User: The target is a bacterial HNH nuclease domain-containing protein: MAVSTETRAIVRVAFGGRCGYCGVSETSVGGELEVDHFHPLAAGGSDDIENLVYACTACNRFKGDYAPAHDAPESLRLLRPQRDDFGAHVEETVHGRLIGLTPRGWFHIQRLHLNRP
The starting binder is a nanobody, numbered sequentially: QVQLQQSGGGLVQAGGSLRLSCAASGRTFSSRAMGWFRQAPGKEREFVGGIAPDADFITYADSVRGRFTISRDDAKATVYLQMNSLKPEDTAVYYCATASYLILLRSGKGPAIWGQGTQVTVSS

Predicted structure:
Amino acid sequence: MAVSTETRAIVRVAFGGRCGYCGVSETSVGGELEVDHFHPLAAGGSDDIENLVYACTACNRFKGDYAPAHDAPESLRLLRPQRDDFGAHVEETVHGRLIGLTPRGWFHIQRLHLNRP
Amino acid sequence: QVQLQQSGGGLVQAGGSLRLSCAASGRTFSSRAMGWFRQAPGKEREFVGGIAPDADFITYADSVRGRFTISRDDAKATVYLQMNSLKPEDTAVYYCATASYLILLRSGKGPAIWGQGTQVTVSS
């Protein structure tokens, strides 16, 4: 965790206490989530708010330092919570499983293992 | 997909109050952030405030803090903007919008799903 307590609080509010990658609430997990760099620091990412995501431990772990090539096709890019409306790419079924509405949505679900038990 | 229907608005004297409503249909209202924006003639659309799926997470633009209140009624799939102590500079077309998270409401690209707009005119 590289960000200040103040920055963490801002990010938490920006995501409404929910994981930006899977939507799980901090209430459901029983505590505050983590702050993740969407574009990882290892790949040259910054501490700008526009690069910070409130993320549950599982999503953060599965994402790791993933960073697609600059010219990689959209089908290999995670949804960016600061730019991409999750609902345009992913839908939750009545059974609680996620399905992709777009190739990026499916990649996001599969890459982060969002249909985990 | 989700659609937003606005109601309320109109002409009010300075110091008065109005309540705007924004009803969502389609996707579940309770899983999305909802926001209010306004656009005065000749000006860019600006953020007024937003509320997350958890109503404990609410944010306001500085220009309206303390005067405007956002609330949501999940049973009616509706978000409200209560505007008190209105000033002539609050005159604008008000829009509601929805996004996955509060941060998307304030992003440079902004939300993709908007209500139709409601005129609010505050006379001196």
């Amino acid at each position: 965790m590289a960000v200040s307590t103040e920055t963490r609080a801002i990010v938490r509010v920006a995501f409404g206490g929910r994981c930006g990658y899977c939507g799980v609430s901090e209430t459901s997990v029983g505590g505050e989530l983590e702050v993740d760099h969407f574009h990882p620091l290892a790949a040259g990412g910054s501490d700008d708010i526009e690069n910070l995501v409130y993320a549950c431990t599982a999503c953060n772990r599965f994402k790791g330092d993933y960073a697609p090539a600059h010219d990689a096709p959209e089908s290999l890019r995670l949804l960016r919570p600061q730019r991409d409306d999750f609902g345009a790419h992913v839908e939750e079924t009545v059974h609680g499983r996620l399905i992709g509405l777009t190739p990026r949505g499916w990649f996001h679900i599969q890459r982060l293992h969002l249909n985990r038990p | 997909q989700v659609q937003l229907q606005q109601s309320g608005g109109g002409l009010v004297q300075a110091g008065g109050s109005l309540r705007l409503s924004c009803a969502a249909s389609g996707r579940t209202f309770s899983s999305r952030a909802m926001g209010w924006f306004r656009q005065a003639p000749g000006k860019e659309r600006e953020f007024v405030g937003g509320i997350a799926p958890d109503a404990d997470f609410i944010t306001y633009a500085d220009s309206v803090r303390g005067r405007f209140t956002i609330s949501r009624d999940d049973a009616k799939a509706t978000v409200y903007l209560q505007m008190n102590s209105l000033k002539p500079e609050d005159t604008a077309v008000y829009y509601c919008a929805t996004a996955s998270y509060l941060i998307l409401l304030r992003s440079g690209k902004g939300p993709a799903i908007w209500g139709q707009g409601t005129q609010v005119t505050v006379s001196s």
Where do they meet?

Model: The binder's CDR2 lies against target residues R12 to R18, its CDR3 reaches A14 to G20 and P81 to F86, and R32 in CDR1 pairs with target D85. All structures and binding outcomes here are in silico predictions, not measurements.

User: What does the CDR3 mutation L104->G do?

Model: It is predicted to improve binding and becomes the baseline. Leucine lay along target Q82 to D85, whereas glycine only grazes P81 and Q82. Binder I103 gains contacts with target I49 and P81, so removing bulk may let the loop settle closer.

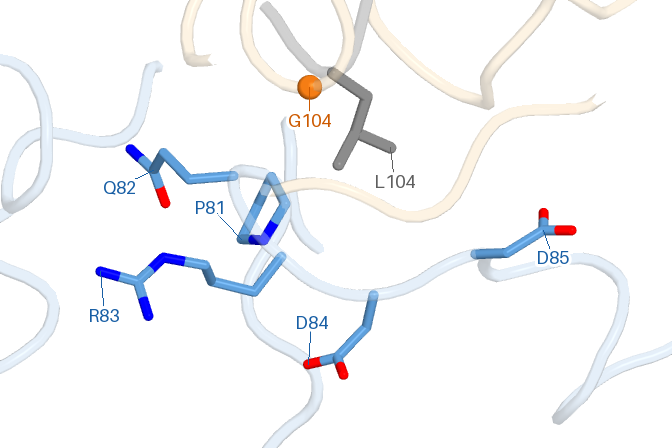
L104->G beside target P81 to D85, with old side chains gray, new ones orange and target residues blue. Only one of the repeated predictions is pictured each time, with dashes for its possible hydrogen bonds; the text goes by what most predictions agree on, which may be fewer bonds.

User: What about I58->T, S107->I and A112->L together?

Model: The combination underperforms in silico and binds in a different pose. Position 107 trades a hydrogen bond to target Q82's backbone for packing on V11, A14, F15, I49 and Q82. L112 reaches target E6 and I10, while T58 loses a light touch on V13. Added hydrophobic contact is not enough here.

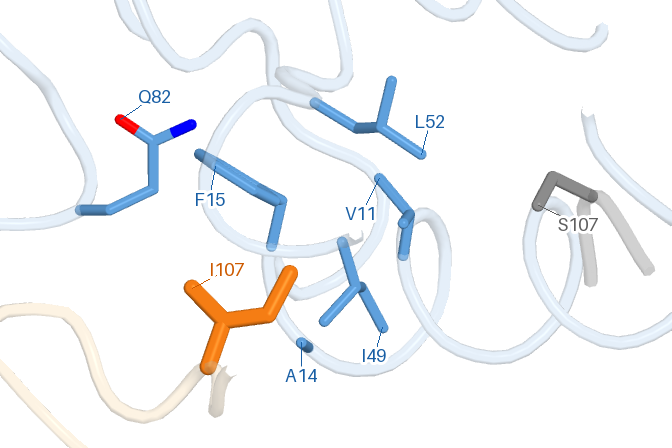
S107->I near target A14, F15, I49 and Q82, with the old binder overlaid on the new pose.

User: And Y101->R, L102->W and G104->L?

Model: The predicted effect is strongly negative, with no reliable pose. In the baseline, Y101 sits against target F15, C19, G20, P81 and F86, and L102 forms a backbone hydrogen bond with target A14. Charge or bulk may disrupt that fit, but the three changes cannot be separated.

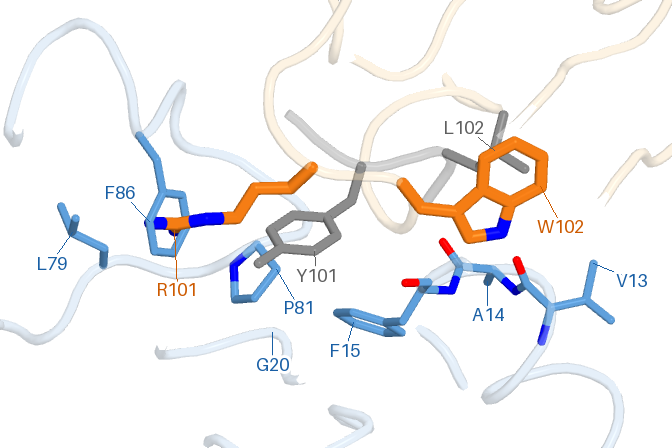
Y101->R and L102->W near target A14, F15 and F86, overlaid on the earlier pose.

User: How does A112->L fare alone?

Model: It is predicted to bind worse. Neither side chain has a lasting target contact, so the effect seems indirect. Binder Y101 gains a hydrogen bond to target G20, but I103 leaves target P81 and S107 loses its bond to Q82.

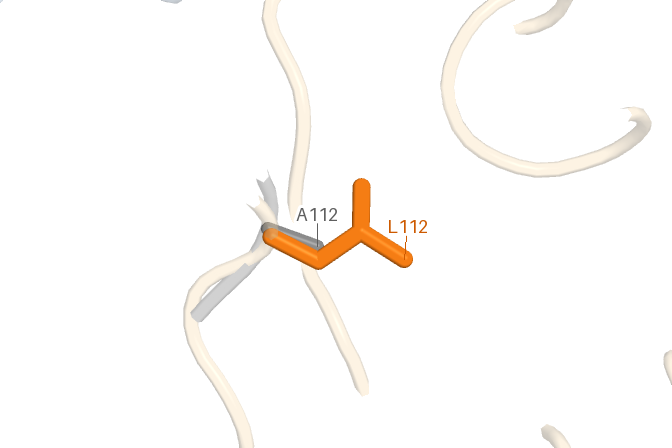
A112->L, with no target residue close enough to draw.

User: What happens with P111->Q?

Model: Predicted binding deteriorates sharply, and no dependable pose emerges. Proline rested on target R83, D84 and D85, and its rigid ring may also hold CDR3 in shape.

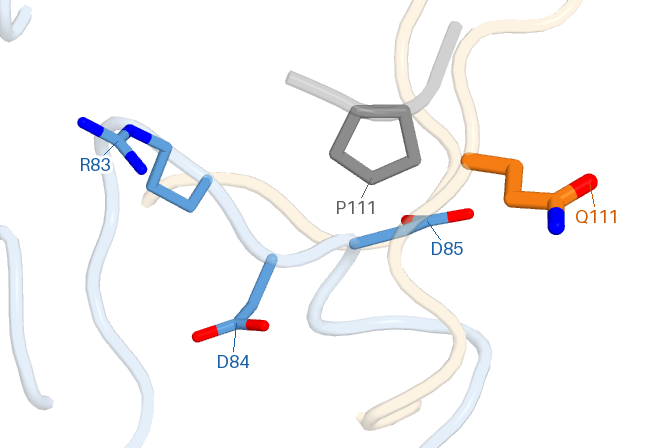
P111->Q beside target R83, D84 and D85, overlaid on the earlier pose.

User: What does a round with T59->I, G104->S and K109->S give?

Model: It is predicted to impair binding. The serines hydrogen-bond to the backbone of target P81 and R83, a like-charge pairing with R83 disappears, and I59 brushes target V13. However, binder Y101 loses target F86, and I103 loses I49 and P81. That packing may be worth more than the new polar bonds.

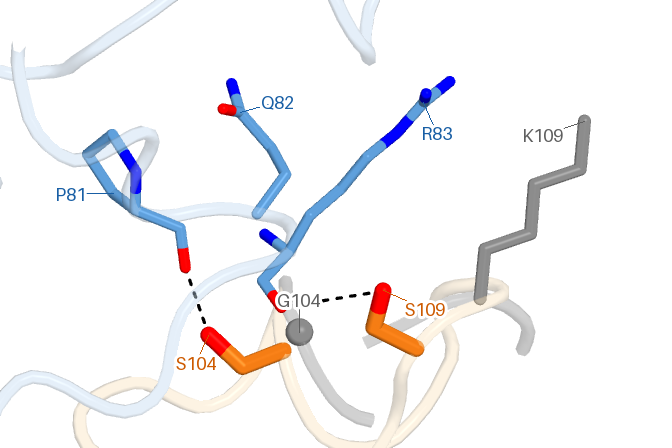
G104->S and K109->S beside target P81, Q82 and R83.

User: How about R106->I, S107->I and A112->L?

Model: This set outperforms the baseline in silico by a wide margin and replaces it. R106 had no stable contact, whereas I106 packs against target A14. I107 rests on target Q82 instead of hydrogen-bonding to it, L112 stays clear, and binder K109 gains a salt bridge to target E50. Covering A14 with a nonpolar side chain plausibly helps, though R106->I is not tested alone.

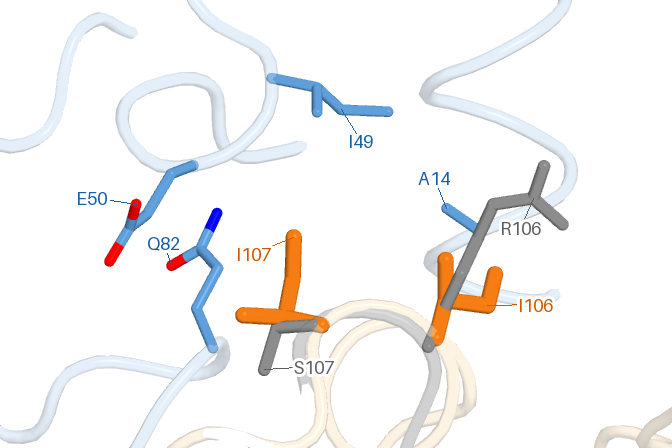
R106->I and S107->I near target A14, I49, E50 and Q82.

User: From there, what do F57->K, I107->L and G110->E do?

Model: Together they are predicted to bind much worse. In CDR2, F57 covered target R12, V13, G16 and G17, and lysine keeps only V13 and G16. E110 brings negative charge near target D85. Either could outweigh L107's added contact with target E50 and a new salt bridge from binder D54 to target R18.

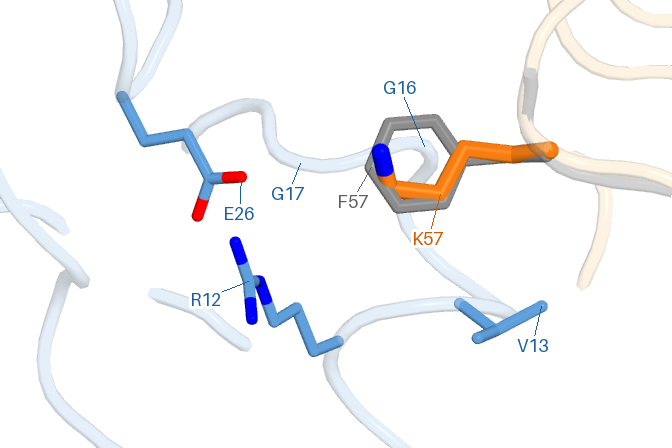
F57->K beside target R12, V13, G16 and G17.

User: And A52->F in CDR2?

Model: It underperforms badly in silico. Alanine just brushed target G16, while phenylalanine presses on G16 and R18. Binder Y101 loses target C19 and F86, and I103 loses P81, suggesting that the ring wedges CDR3 away.

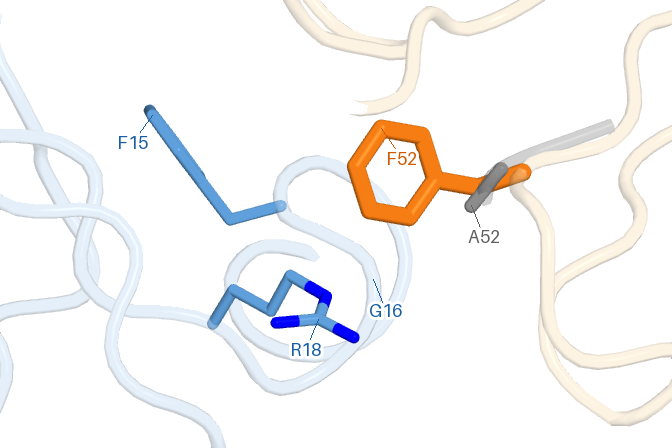
A52->F beside target F15, G16 and R18.

User: What about Y101->V?

Model: The predicted effect is negative. Valine retains target F15 but loses the packing on C19, G20, P81 and F86 and the hydrogen bond to C19's backbone. It seems too short to span this patch.

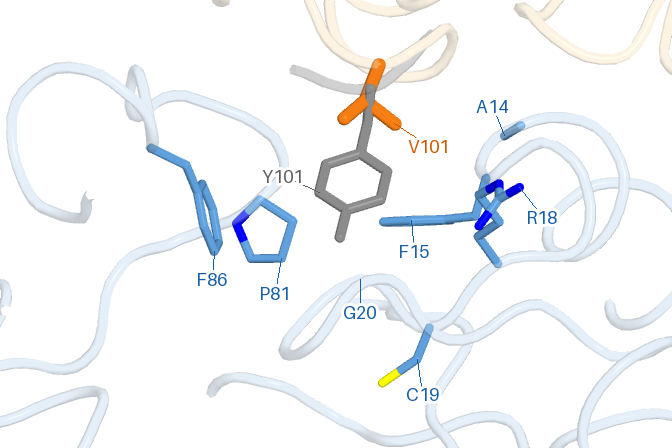
Y101->V among target F15, C19, G20, P81 and F86.

User: How do R32->S, D54->E and G110->E fare?

Model: They are predicted to impair binding severely. Target D85 loses both its salt bridge with binder R32 and its hydrogen bond from S100, a likely cost. The new glutamates offer little, with E54 skimming target G16 and S25, and E110 skimming R83.

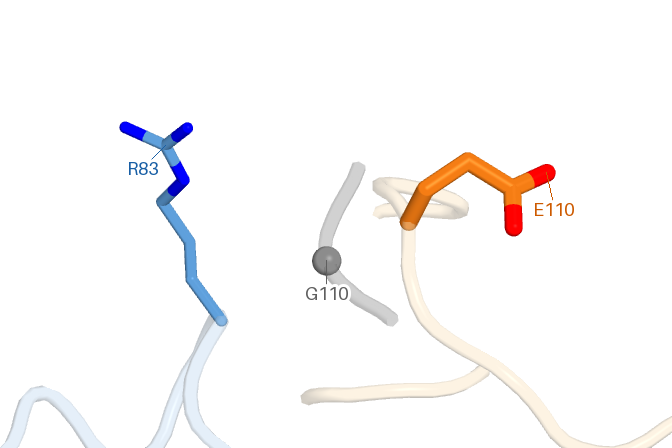
G110->E beside target R83.

User: What of D54->P, S100->G and Y101->P?

Model: This variant is predicted to bind far worse, in another pose. None of the three new residues holds a target contact. Gone are S100's hydrogen bonds to target D85 and F86 and all of Y101's packing, which glycine and proline are poorly suited to replace.

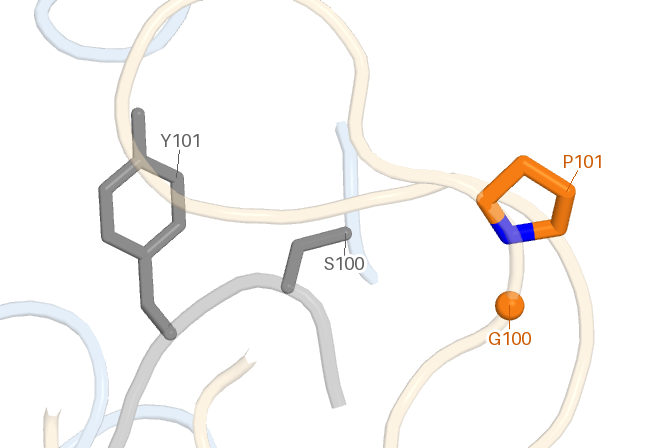
S100->G and Y101->P, with the old binder overlaid on the new pose.

User: And I58->T, K109->S and P111->S?

Model: Predicted binding falls steeply, and the nanobody docks differently. S109 cannot keep the salt bridge to target E50, and T58 and S111 lose light contacts with target V13, R83 and D85. Losing the proline may again loosen CDR3.

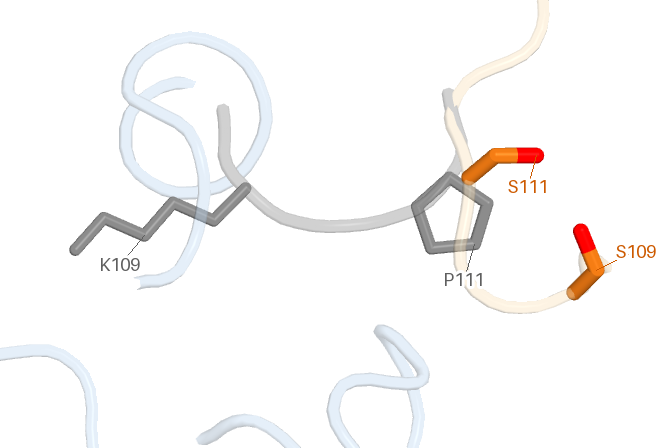
K109->S and P111->S, with the old binder overlaid on the new pose.

User: What do R32->Y, Y101->W and K109->F do?

Model: They greatly underperform in silico, again with a changed pose. The salt bridges to target D85 and E50 both vanish, and W101 packs only on target A14. With those charges removed too, tryptophan's own effect is unclear.

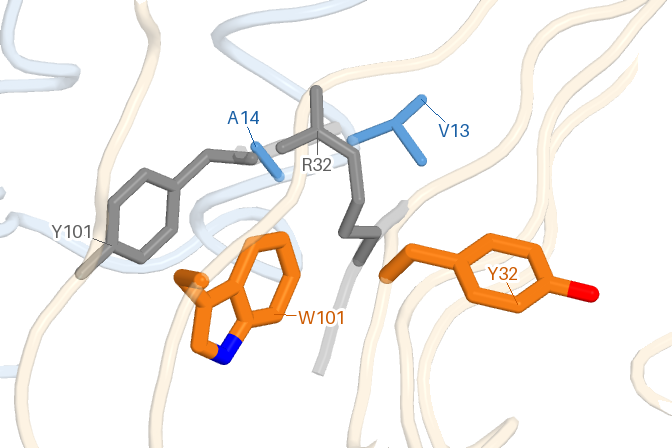
Y101->W and R32->Y near target V13 and A14, with the old binder overlaid on the new pose.

User: How about L102->I?

Model: The predicted effect is strongly negative. Position 102 loses target A14 and the pose shifts, pulling binder S100 off target D85 and F86, and Y101 off C19. Isoleucine branches closer to the backbone than leucine, which may distort this stretch of loop.

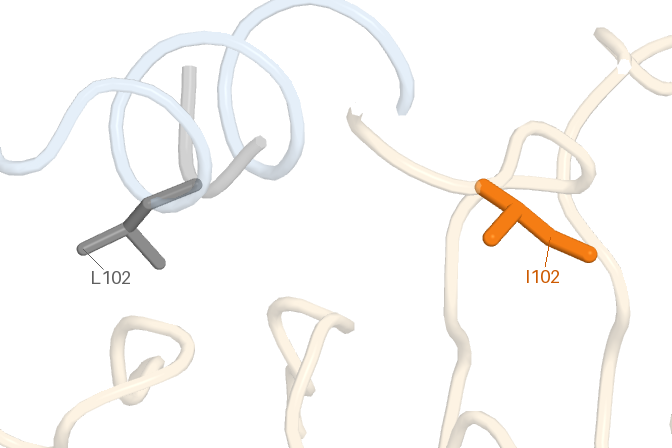
L102->I, with the old binder overlaid on the new pose.

User: And A55->P, I58->T and S100->Y?

Model: These are predicted to improve binding and are kept. Y100 gives up serine's hydrogen bonds to target D85 and F86, still packs on F86, and gains a backbone hydrogen bond with R18. Binder S31, P53 and Y101 also engage target R18. P55 makes no lasting contact and T58 still grazes target V13, so closing around R18 may explain the gain, though no mutation is isolated.

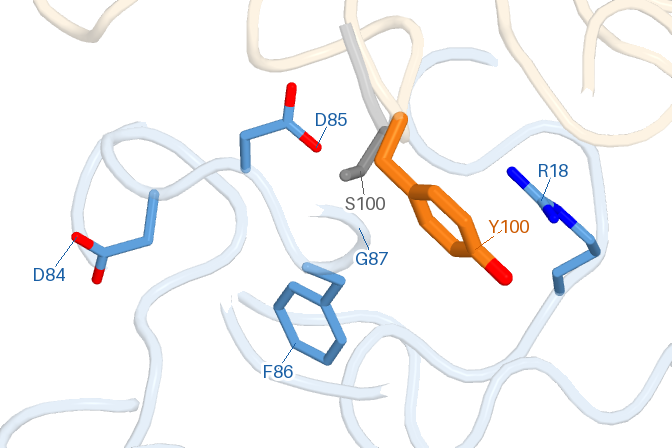
S100->Y near target R18, D85 and F86.

User: Which design comes out best overall?

Model: That one, which is predicted to bind far better than the start. It carries A55->P, I58->T, S100->Y, L104->G, R106->I, S107->I and A112->L: QVQLQQSGGGLVQAGGSLRLSCAASGRTFSSRAMGWFRQAPGKEREFVGGIAPDPDFTTYADSVRGRFTISRDDAKATVYLQMNSLKPEDTAVYYCATAYYLIGLIIGKGPLIWGQGTQVTVSS

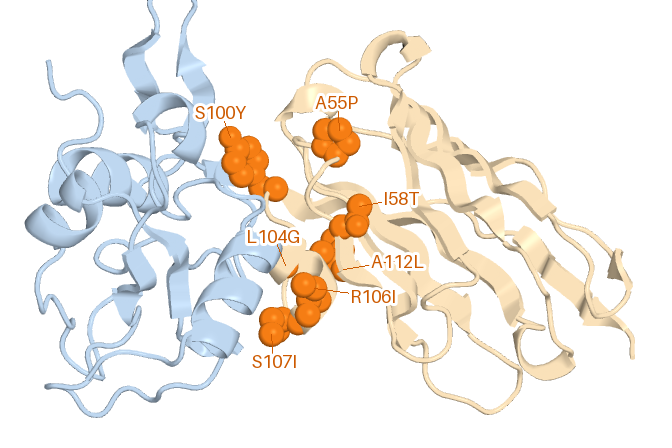
The final complex, with the target pale blue, the binder pale orange and changed side chains as orange spheres.

User: What does this target want from a binder?

Model: The predictions favor a largely nonpolar CDR3 core. Y101 spans target F15, C19, G20, P81 and F86, while L102 and I103 bond backbone to backbone with target A14. A glycine at 104 seems to give them room.

With less certainty, since these positions change only in groups, they favor isoleucines at 106 and 107, aromatics at 57 and 100, and positive charges at 32 and 109 facing target D85 and E50.

They disfavor bulk at binder position 52, valine at 101, isoleucine at 102, losing P111 and, tentatively, glutamate at 110. Extra contacts that displace the core tend to come with worse predicted binding.